# Mutating a nanobody against pancreas/duodenum homeobox protein 1

A leucine near the end of a target helix sits at the heart of this binding site, with several nanobody side chains gathered around it. The target is a bacterial sequence annotated as pancreas/duodenum homeobox protein 1, possibly a single domain of the protein.

Target sequence: MQAPDTNTFAALFERETLDRIFPADRADRFFEALLGDPEEGAYDIRLRYNSFQNGQLLFDLELHQRPKKCLACNLTYGLPTVFARHPIINVQEVVDQIGRLLEGRGHCKGWTLGATQERSRKLHIVPLIIDWEA

Starting nanobody: QVQLQESGGGLVQAGGSLRLSCAAAGRTDSTEYMGWFRQAPGKEREFVGTMFLIAGVTYYADSVKGRFIISRDNAKNTVYLQMNSLKPEDTAVYYCAAAEFVPGSPEIEIYWGQGTQVTVSS

This is the structural model for those sequences.
Amino acid sequence: MQAPDTNTFAALFERETLDRIFPADRADRFFEALLGDPEEGAYDIRLRYNSFQNGQLLFDLELHQRPKKCLACNLTYGLPTVFARHPIINVQEVVDQIGRLLEGRGHCKGWTLGATQERSRKLHIVPLIIDWEA
Amino acid sequence: QVQLQESGGGLVQAGGSLRLSCAAAGRTDSTEYMGWFRQAPGKEREFVGTMFLIAGVTYYADSVKGRFIISRDNAKNTVYLQMNSLKPEDTAVYYCAAAEFVPGSPEIEIYWGQGTQVTVSS
Repeated sequence: MQAPDTNTFAALFERETLDRIFPADRADRFFEALLGDPEEGAYDIRLRYNSFQNGQLLFDLELHQRPKKCLACNLTYGLPTVFARHPIINVQEVVDQIGRLLEGRGHCKGWTLGATQERSRKLHIVPLIIDWEA
Repeated sequence: QVQLQESGGGLVQAGGSLRLSCAAAGRTDSTEYMGWFRQAPGKEREFVGTMFLIAGVTYYADSVKGRFIISRDNAKNTVYLQMNSLKPEDTAVYYCAAAEFVPGSPEIEIYWGQGTQVTVSS
């Protein structure tokens, strides 16, 4: 049995498509609600496709440090718990949109957010793990 | 509805400390985060710090980072602001805020306390 073709999924999950699913202003709205001013937020949030492995679609919520801000000065390790239930981040809506894009190719069985990964001082990742049944 | 009661404000000399309290009343099952804002005379209200209650994660304005510490007492539904190394620039009315998720909606409602005066003399 051949593994699903990752090039097919990569073609579906282009940056423009994912930016429509998770628009850049969602981070601004998150910080406006939290801080009263979106300009005080330390990072942008972008949704990016990672891979399909072992029946799971893997995406990254990428936390990109904004100019003149300090991403590492903020405790991002608690963010998976915060994001998983936050109505502005709205992970369930993201998963629903991904499911609609893949209609006819399977369905989502559930999802979780993984532990924050520090890729650099300017980039932290919150993995989005979608259990997928073909 | 959430009702917020601040306490602990007062007059303090520069370099001193104060601890503000914010007690939440009125069933806060959906309260996601609580925090502090301040407004000095003639200035806009500005963010001071907040805590996401479910994870205990804090976020502070740069101007207070390292000097102010938010903590909580889960049993009392109370959030504290420990203000250390106070400066005259910290003089303001301090407001507690609480954010609640609206059921069935992506919107967040923010509730405000009445404020407590903090005055730091030089």

None of these binders has been made or tested, and all structures and outcomes are computed. Numbering runs sequentially along each chain and follows no antibody scheme. Each round mutates the template, meaning the best nanobody so far.

## Round 1: Serine for Val57, arginine for Ile110

The binder takes serine in place of Val57, which rests on target Gly78 from CDR2, and arginine in place of Ile110, which grazes target Ala33 from CDR3. The predicted affinity roughly equals that of the template, which stays.

Ser57 makes only faint contact, while Arg110 hydrogen-bonds to the backbone of target Glu32 and Ala33. A loss and a gain may be cancelling.

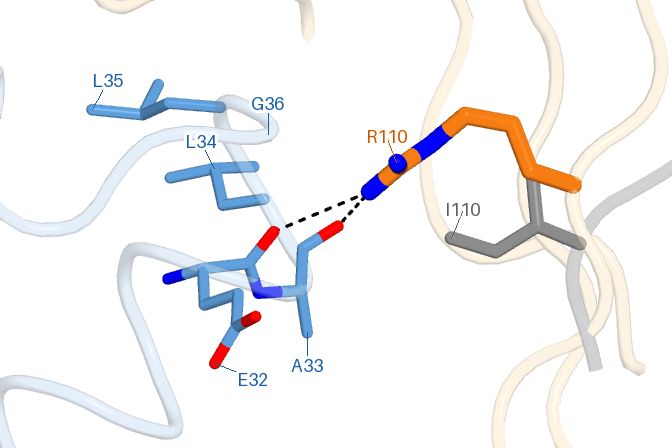
Arginine (orange) in place of Ile110 (gray), beside target residues Glu32 to Gly36 (blue). In every panel, a dashed line is a polar contact in that particular model; the text follows the consensus of the predictions, so the two can differ.

## Round 2: Leucine for Phe52 and Ile54

Consider leucine in place of both Phe52 and Ile54 in CDR2. The first contacts target Phe30, Leu34 and Val82, the second target Thr81 and Arg85. Relative to the template, predicted affinity is lowered.

No reliable pose emerges. Both positions remain hydrophobic, so size or shape probably matters too.

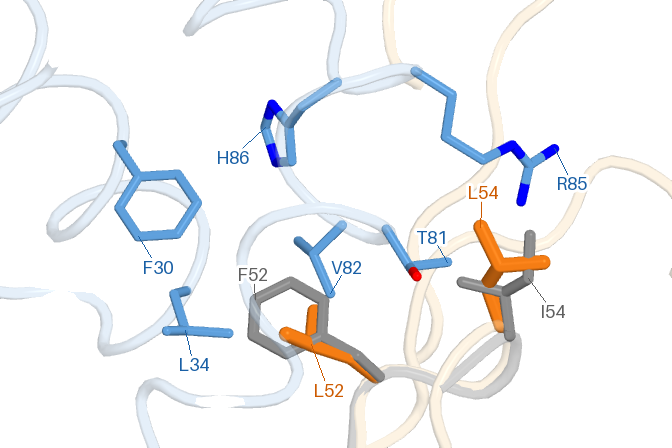
Leucines in place of Phe52 and Ile54, overlaid on the template's pose near target Phe30, Leu34 and Arg85.

## Round 3: Lysine for Tyr59, glycine for Pro106, valine for Ile108

Lysine comes in place of Tyr59, a CDR2 residue that touches target Phe31, Leu34, Leu35 and Asn74 and hydrogen-bonds to the target backbone at Glu40 and Ala42. In CDR3, glycine replaces Pro106 and valine replaces Ile108, both beside target Pro87 and Ile88. With these mutations applied, binding is expected to drop sharply.

The variant cannot be placed with confidence. Exchanging a well-packed ring for a charge is a plausible cause.

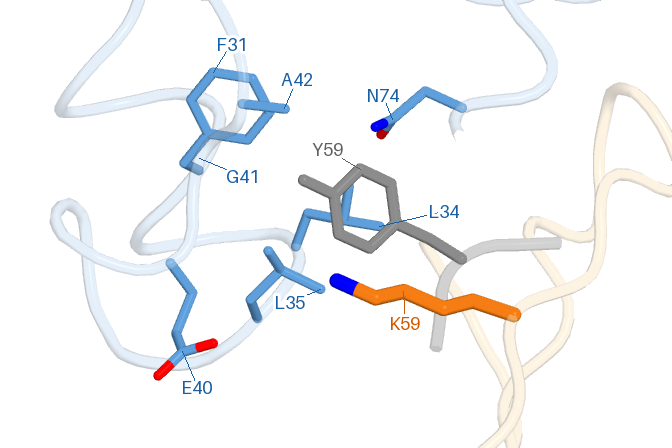
Lysine in place of Tyr59, with target Phe31, Leu34, Leu35 and Asn74.

## Round 4: Threonine for Glu32, glutamate for Tyr59, leucine for Phe101

This mutant has threonine in place of binder Glu32, which lacks a steady contact in CDR1, and glutamate in place of the well-connected Tyr59. Leucine replaces Phe101, a CDR3 ring against target His86 and Pro87. Predicted binding is greatly diminished.

The new contacts are uncertain. Position 59 may dislike either charge, though neither is tried alone.

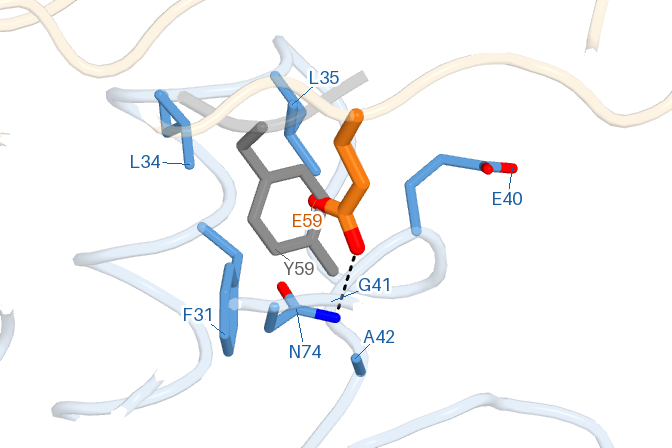
Glutamate in place of Tyr59, with target Phe31, Leu35, Glu40 and Ala42.

## Round 5: Serine for Val57

Serine in place of Val57, the neighbor of target Gly78, now appears alone. The prediction is a much worse binder.

No dependable pose results, but valine's nonpolar bulk seems to matter. Round 1 differs only by Arg110, which suggests that the arginine compensates there for a costly serine.

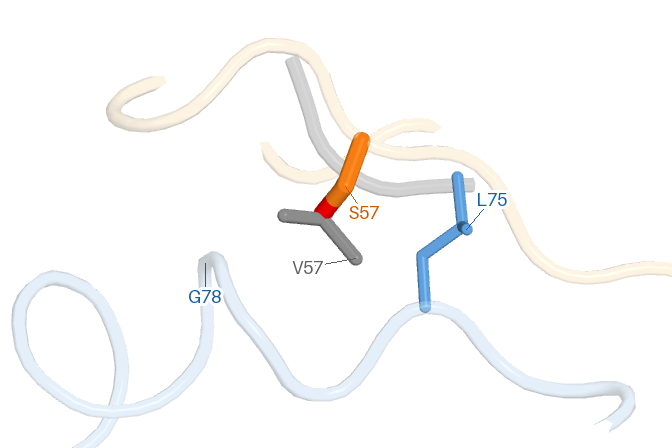
Serine in place of Val57, overlaid on the template's pose near target Leu75 and Gly78.

## Round 6: Leucine for Tyr33

Leucine goes in place of Tyr33, which reaches from CDR1 to lie against target Leu34 and hydrogen-bond to the backbone of target Ala33. The modelled interface is far worse than the template's.

Its geometry is unresolved. Leucine has neither a hydroxyl nor a flat ring, and either loss could be responsible.

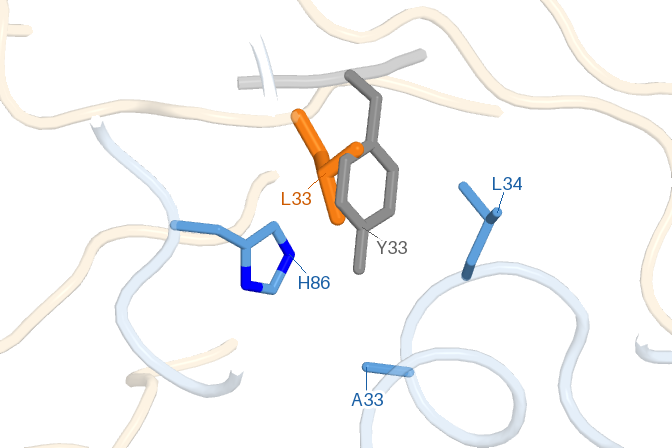
Leucine in place of Tyr33, with target Ala33, Leu34 and His86.

## Round 7: Phenylalanine for Tyr33, histidine for Phe52

Two binder rings touching target Leu34 change, with phenylalanine in place of Tyr33 and histidine in place of Phe52. The predicted affinity trails far behind the template's.

With no trustworthy pose, the cause could be the missing hydroxyl, a more polar ring on a hydrophobic patch, or both.

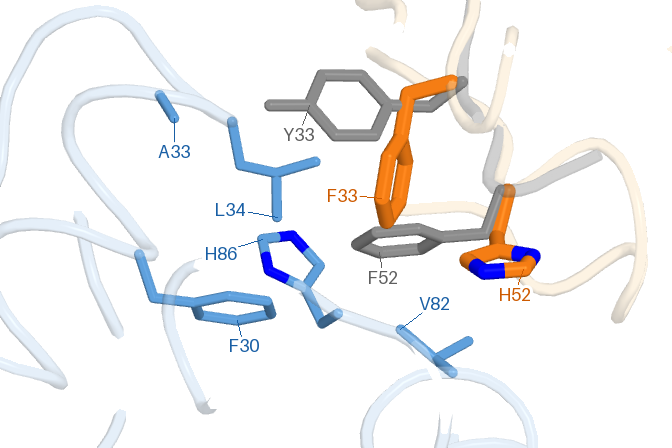
Phenylalanine in place of Tyr33 and histidine in place of Phe52, overlaid on the template's pose near target Ala33, Leu34 and Val82.

## Round 8: Valine for Thr50, tyrosine for Ile54, aspartate for Ile108

Consider valine in place of Thr50, tyrosine in place of Ile54 and aspartate in place of Ile108. On the target, the first touches Leu34, the second Thr81 and Arg85, and the third Pro87 and Ile88. Computed affinity is greatly lowered.

The complex has no clear arrangement. Aspartate may be costly to bury against nonpolar residues, or tyrosine may crowd its neighbors.

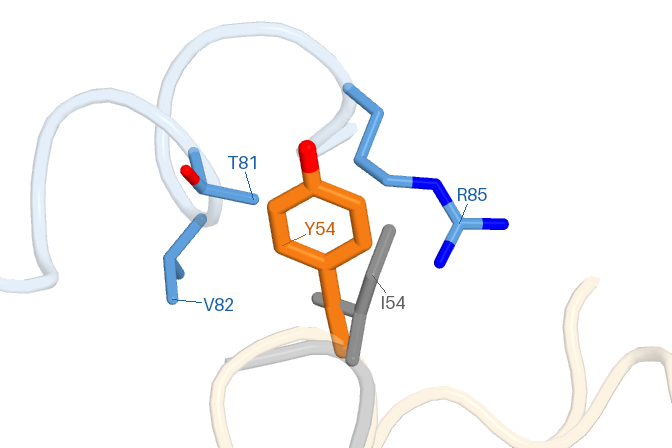
Tyrosine in place of Ile54, overlaid on the template's pose near target Thr81, Val82 and Arg85.

## Round 9: Isoleucine for Thr31, leucine for Pro106

Binder Thr31 in CDR1 has no lasting contact, and Pro106 only brushes target Pro87 and Ile88. If isoleucine goes in place of Thr31 and leucine in place of Pro106, binding is predicted to rise. This variant becomes the template.

Leu106 settles against target Pro87, while Ile31 finds no steady partner. Binder Asp62 gains a salt bridge to target Lys69, and binder Tyr59 trades packing on target Leu34 for Ala42. Leucine's added nonpolar contact may help, although the two mutations are not separated.

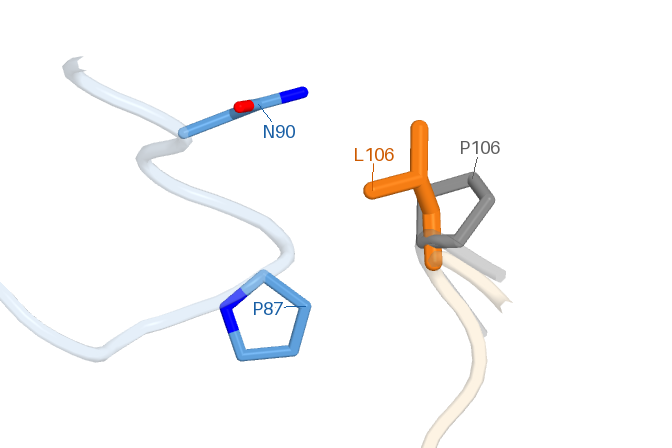
Leucine in place of Pro106, with target Pro87 and Asn90.

## Round 10: Phenylalanine for Tyr33, lysine for Phe52, tryptophan for Tyr59

This mutant carries phenylalanine in place of Tyr33, lysine in place of Phe52 and tryptophan in place of Tyr59. The original rings cover the patch around target Leu34 and Leu35. Modelled binding is severely diminished.

No pose is convincing. Lysine on a hydrophobic surface is one suspect, alongside the lost hydroxyls and tryptophan's bulk.

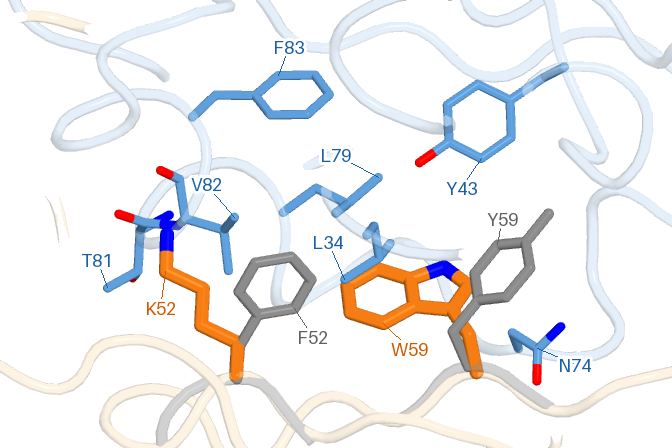
Tryptophan in place of Tyr59 and lysine in place of Phe52, overlaid on the template's pose near target Leu34, Asn74 and Val82.

## Round 11: Aspartate for Glu32, valine for Tyr33

Aspartate goes in place of binder Glu32, which in this template forms a salt bridge with target Arg85. Valine goes in place of Tyr33, the partner of target Ala33 and Leu34. The expected result is a much weaker binder.

Its contacts cannot be assigned. As in round 6, a smaller aliphatic residue probably cannot do the tyrosine's job.

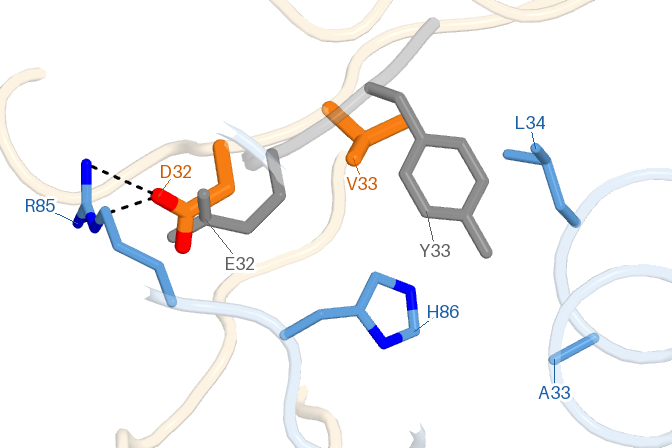
Valine in place of Tyr33 and aspartate in place of binder Glu32, with target Ala33, Leu34 and Arg85.

## Round 12: Leucine for Tyr33 and Phe101

Leucine stands in place of both Tyr33, beside target Ala33 and Leu34, and Phe101, now against target Arg85, His86 and Pro87. The predicted interface is far poorer than the template's.

The binder's placement is uncertain. Leu33 is damaging alone in round 6, so this says little about position 101.

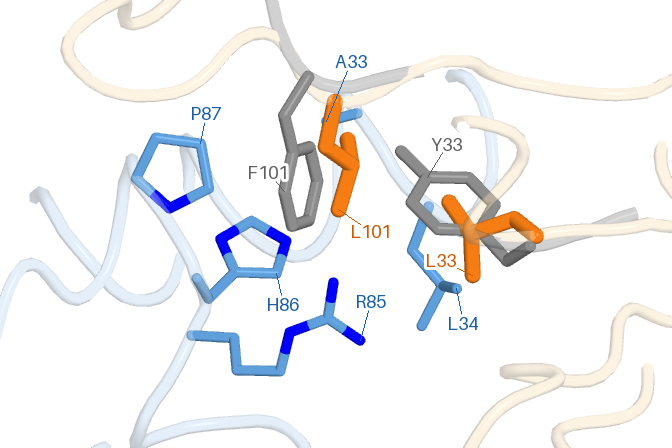
Leucines in place of Tyr33 and Phe101, with target Ala33, Leu34, His86 and Pro87.

## Round 13: Serine for Val57

Serine in place of Val57, which still contacts target Gly78, is applied to the current template. The affinity it confers is predicted to fall far short of the template's.

Again no firm pose appears. Ile31 and Leu106 apparently cannot offset the serine as Arg110 seems to.

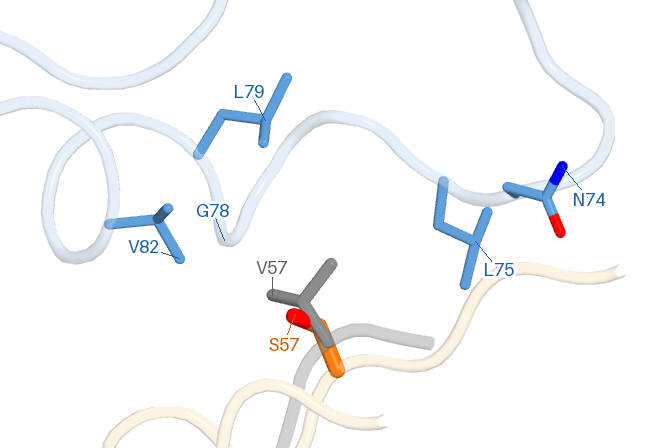
Serine in place of Val57, overlaid on the template's pose near target Leu75, Gly78 and Val82.

## Round 14: Aspartate for Glu32, serine for Glu107, arginine for Ile110

Consider aspartate in place of binder Glu32, serine in place of Glu107 and arginine in place of Ile110. The first pairs with target Arg85, the second has no stable contact, and the third skims target Ala33. Predicted affinity is greatly raised, and all three enter the template.

The pose shifts. Arg110 hydrogen-bonds to the backbone of target Glu32 and Ala33, Asp32 just reaches target Pro87, and Ser107 has no steady partner. Binder Tyr33 moves its hydrogen bond to target His86, and binder Phe52 leaves target Phe30 and Leu34 for that same histidine.

Arginine suits the backbone carbonyls exposed near a helix end, and rounds 1 and 5 support a role for it. Its share of this gain remains unknown.

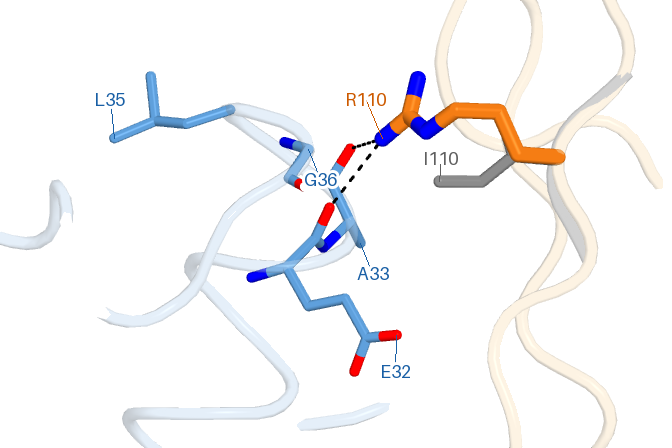
Arginine in place of Ile110, with the previous binder overlaid on the new pose near target Glu32, Ala33, Leu35 and Gly36.

## Round 15: Phenylalanine for Tyr33, leucine for Phe101, histidine for Arg110

Phenylalanine in place of Tyr33 removes the hydroxyl bonded to target His86. Leucine replaces Phe101, which lies on target Pro87 and Ile88, and histidine replaces Arg110, which holds the target backbone. With all three applied, predicted binding goes down steeply.

In a shifted pose, Phe33 touches target Leu34 and Val82, and Leu101 meets target Arg85, His86 and Pro87. His110 bonds to the target backbone at Ala33 but not Glu32. The lost hydrogen bonds may explain the decline.

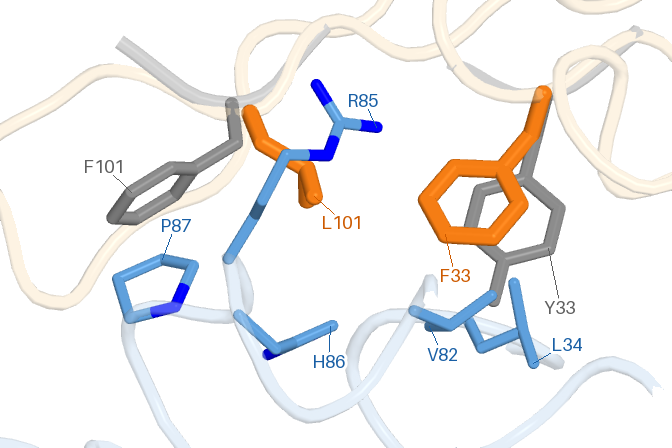
Phenylalanine in place of Tyr33 and leucine in place of Phe101, with the template overlaid on the new pose near target Leu34, His86 and Pro87.

## Round 16: Tyrosine for Phe101 and Glu109

This mutant has tyrosine in place of both Phe101, on target Pro87 and Ile88, and Glu109, a CDR3 residue with no regular contact. Computed binding is much diminished.

No reliable structure shows why. A hydroxyl may fit poorly against that nonpolar pair, or Tyr109 may disturb the loop.

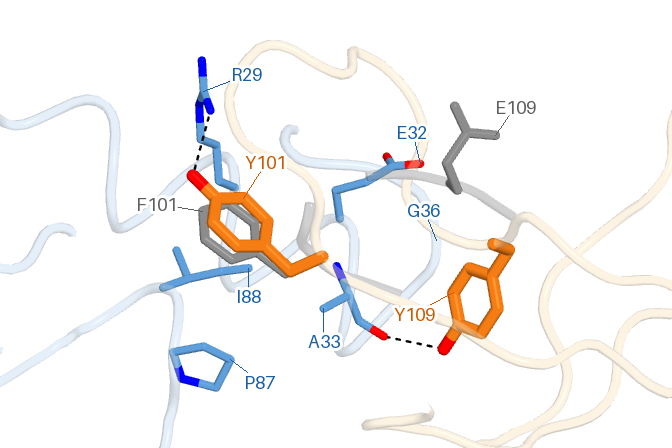
Tyrosines in place of Phe101 and Glu109, with target Arg29, Glu32, Pro87 and Ile88.

## Round 17: Glycine for Thr50, threonine for Val57, histidine for Leu106

The binder takes glycine in place of Thr50, threonine in place of Val57 and histidine in place of Leu106. The old residues touch target Leu34, Val82 and, faintly, Arg29, respectively. The prediction marks this as a far worse binder.

The pose moves, and binder Tyr33 and Phe52 lose target His86. Gly50 has no steady contact, Thr57 meets target Leu75, and His106 makes only glancing contacts. Weaker CDR2 packing is a possible cause.

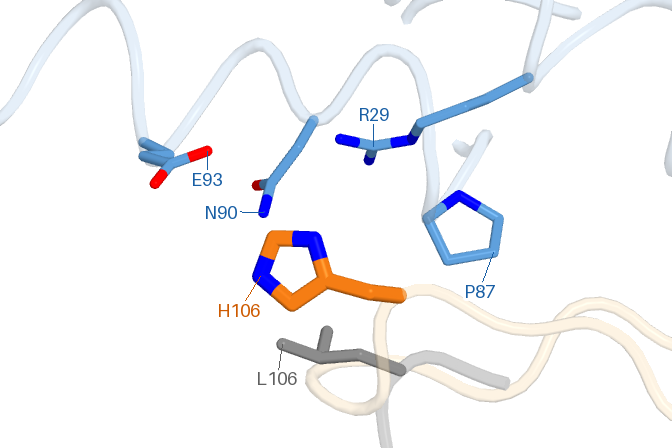
Histidine in place of Leu106, with the template overlaid on the new pose near target Arg29, Pro87, Asn90 and Glu93.

## Round 18: Tyrosine for Leu106

Tyrosine goes in place of Leu106, which only grazes target Arg29. The modelled interface is better than the template's, and the mutation is kept.

Tyr106 lies against target Asp25 and Arg29 and hydrogen-bonds to Asp25 and the backbone of target Arg26. As the only mutation, it earns the credit, probably because its ring supplies packing while its hydroxyl reaches polar groups on the helix.

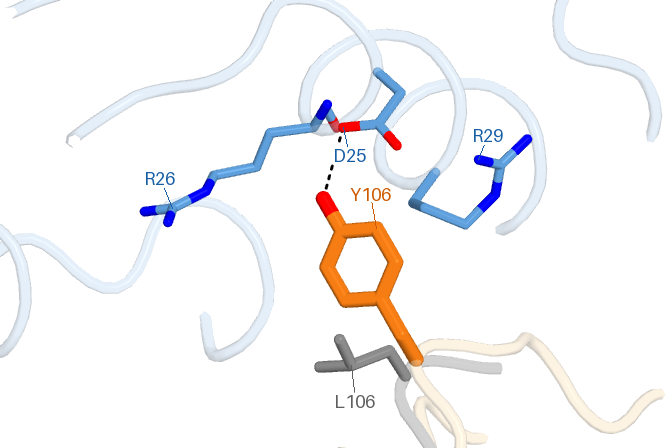
Tyrosine in place of Leu106, with target Asp25, Arg26 and Arg29.

## The resulting nanobody

The best design comes from round 18 and is predicted to bind far better than the start. It carries Ile31, Asp32, Tyr106, Ser107 and Arg110.

Final sequence: QVQLQESGGGLVQAGGSLRLSCAAAGRTDSIDYMGWFRQAPGKEREFVGTMFLIAGVTYYADSVKGRFIISRDNAKNTVYLQMNSLKPEDTAVYYCAAAEFVPGSYSIERYWGQGTQVTVSS

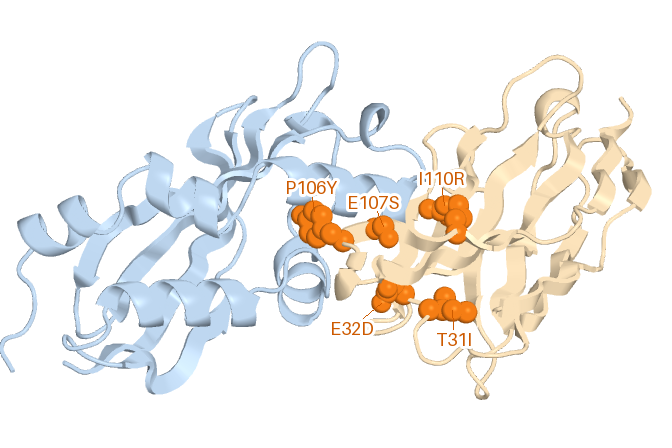
The final complex, with the target pale blue, the binder pale orange and side chains that differ from the start as orange spheres.

## What this target wants

The predictions favor hydrophobic cover over target Leu34, Leu35, Val82 and Pro87, edged with hydrogen bonds. Single mutations give the clearest support to three binder residues: Tyr33, which covers target Leu34 and bonds to target His86; nonpolar Val57, against target Val82; and Tyr106, beside target Asp25 and Arg29. Comparisons between variants also favor Arg110, a long hydrogen-bond donor that reaches the target backbone at Glu32 and Ala33.

Binder Phe52, Tyr59 and Phe101 appear best left as they are, though each is changed only alongside other mutations. Framework Phe37 and Phe47 cover target Leu35 and are never varied.

The predictions disfavor serine at binder position 57 and leucine at 33. With less certainty, they also argue against removing the Tyr33 hydroxyl, adding one at 101, or placing charges at 52, 59 or 108.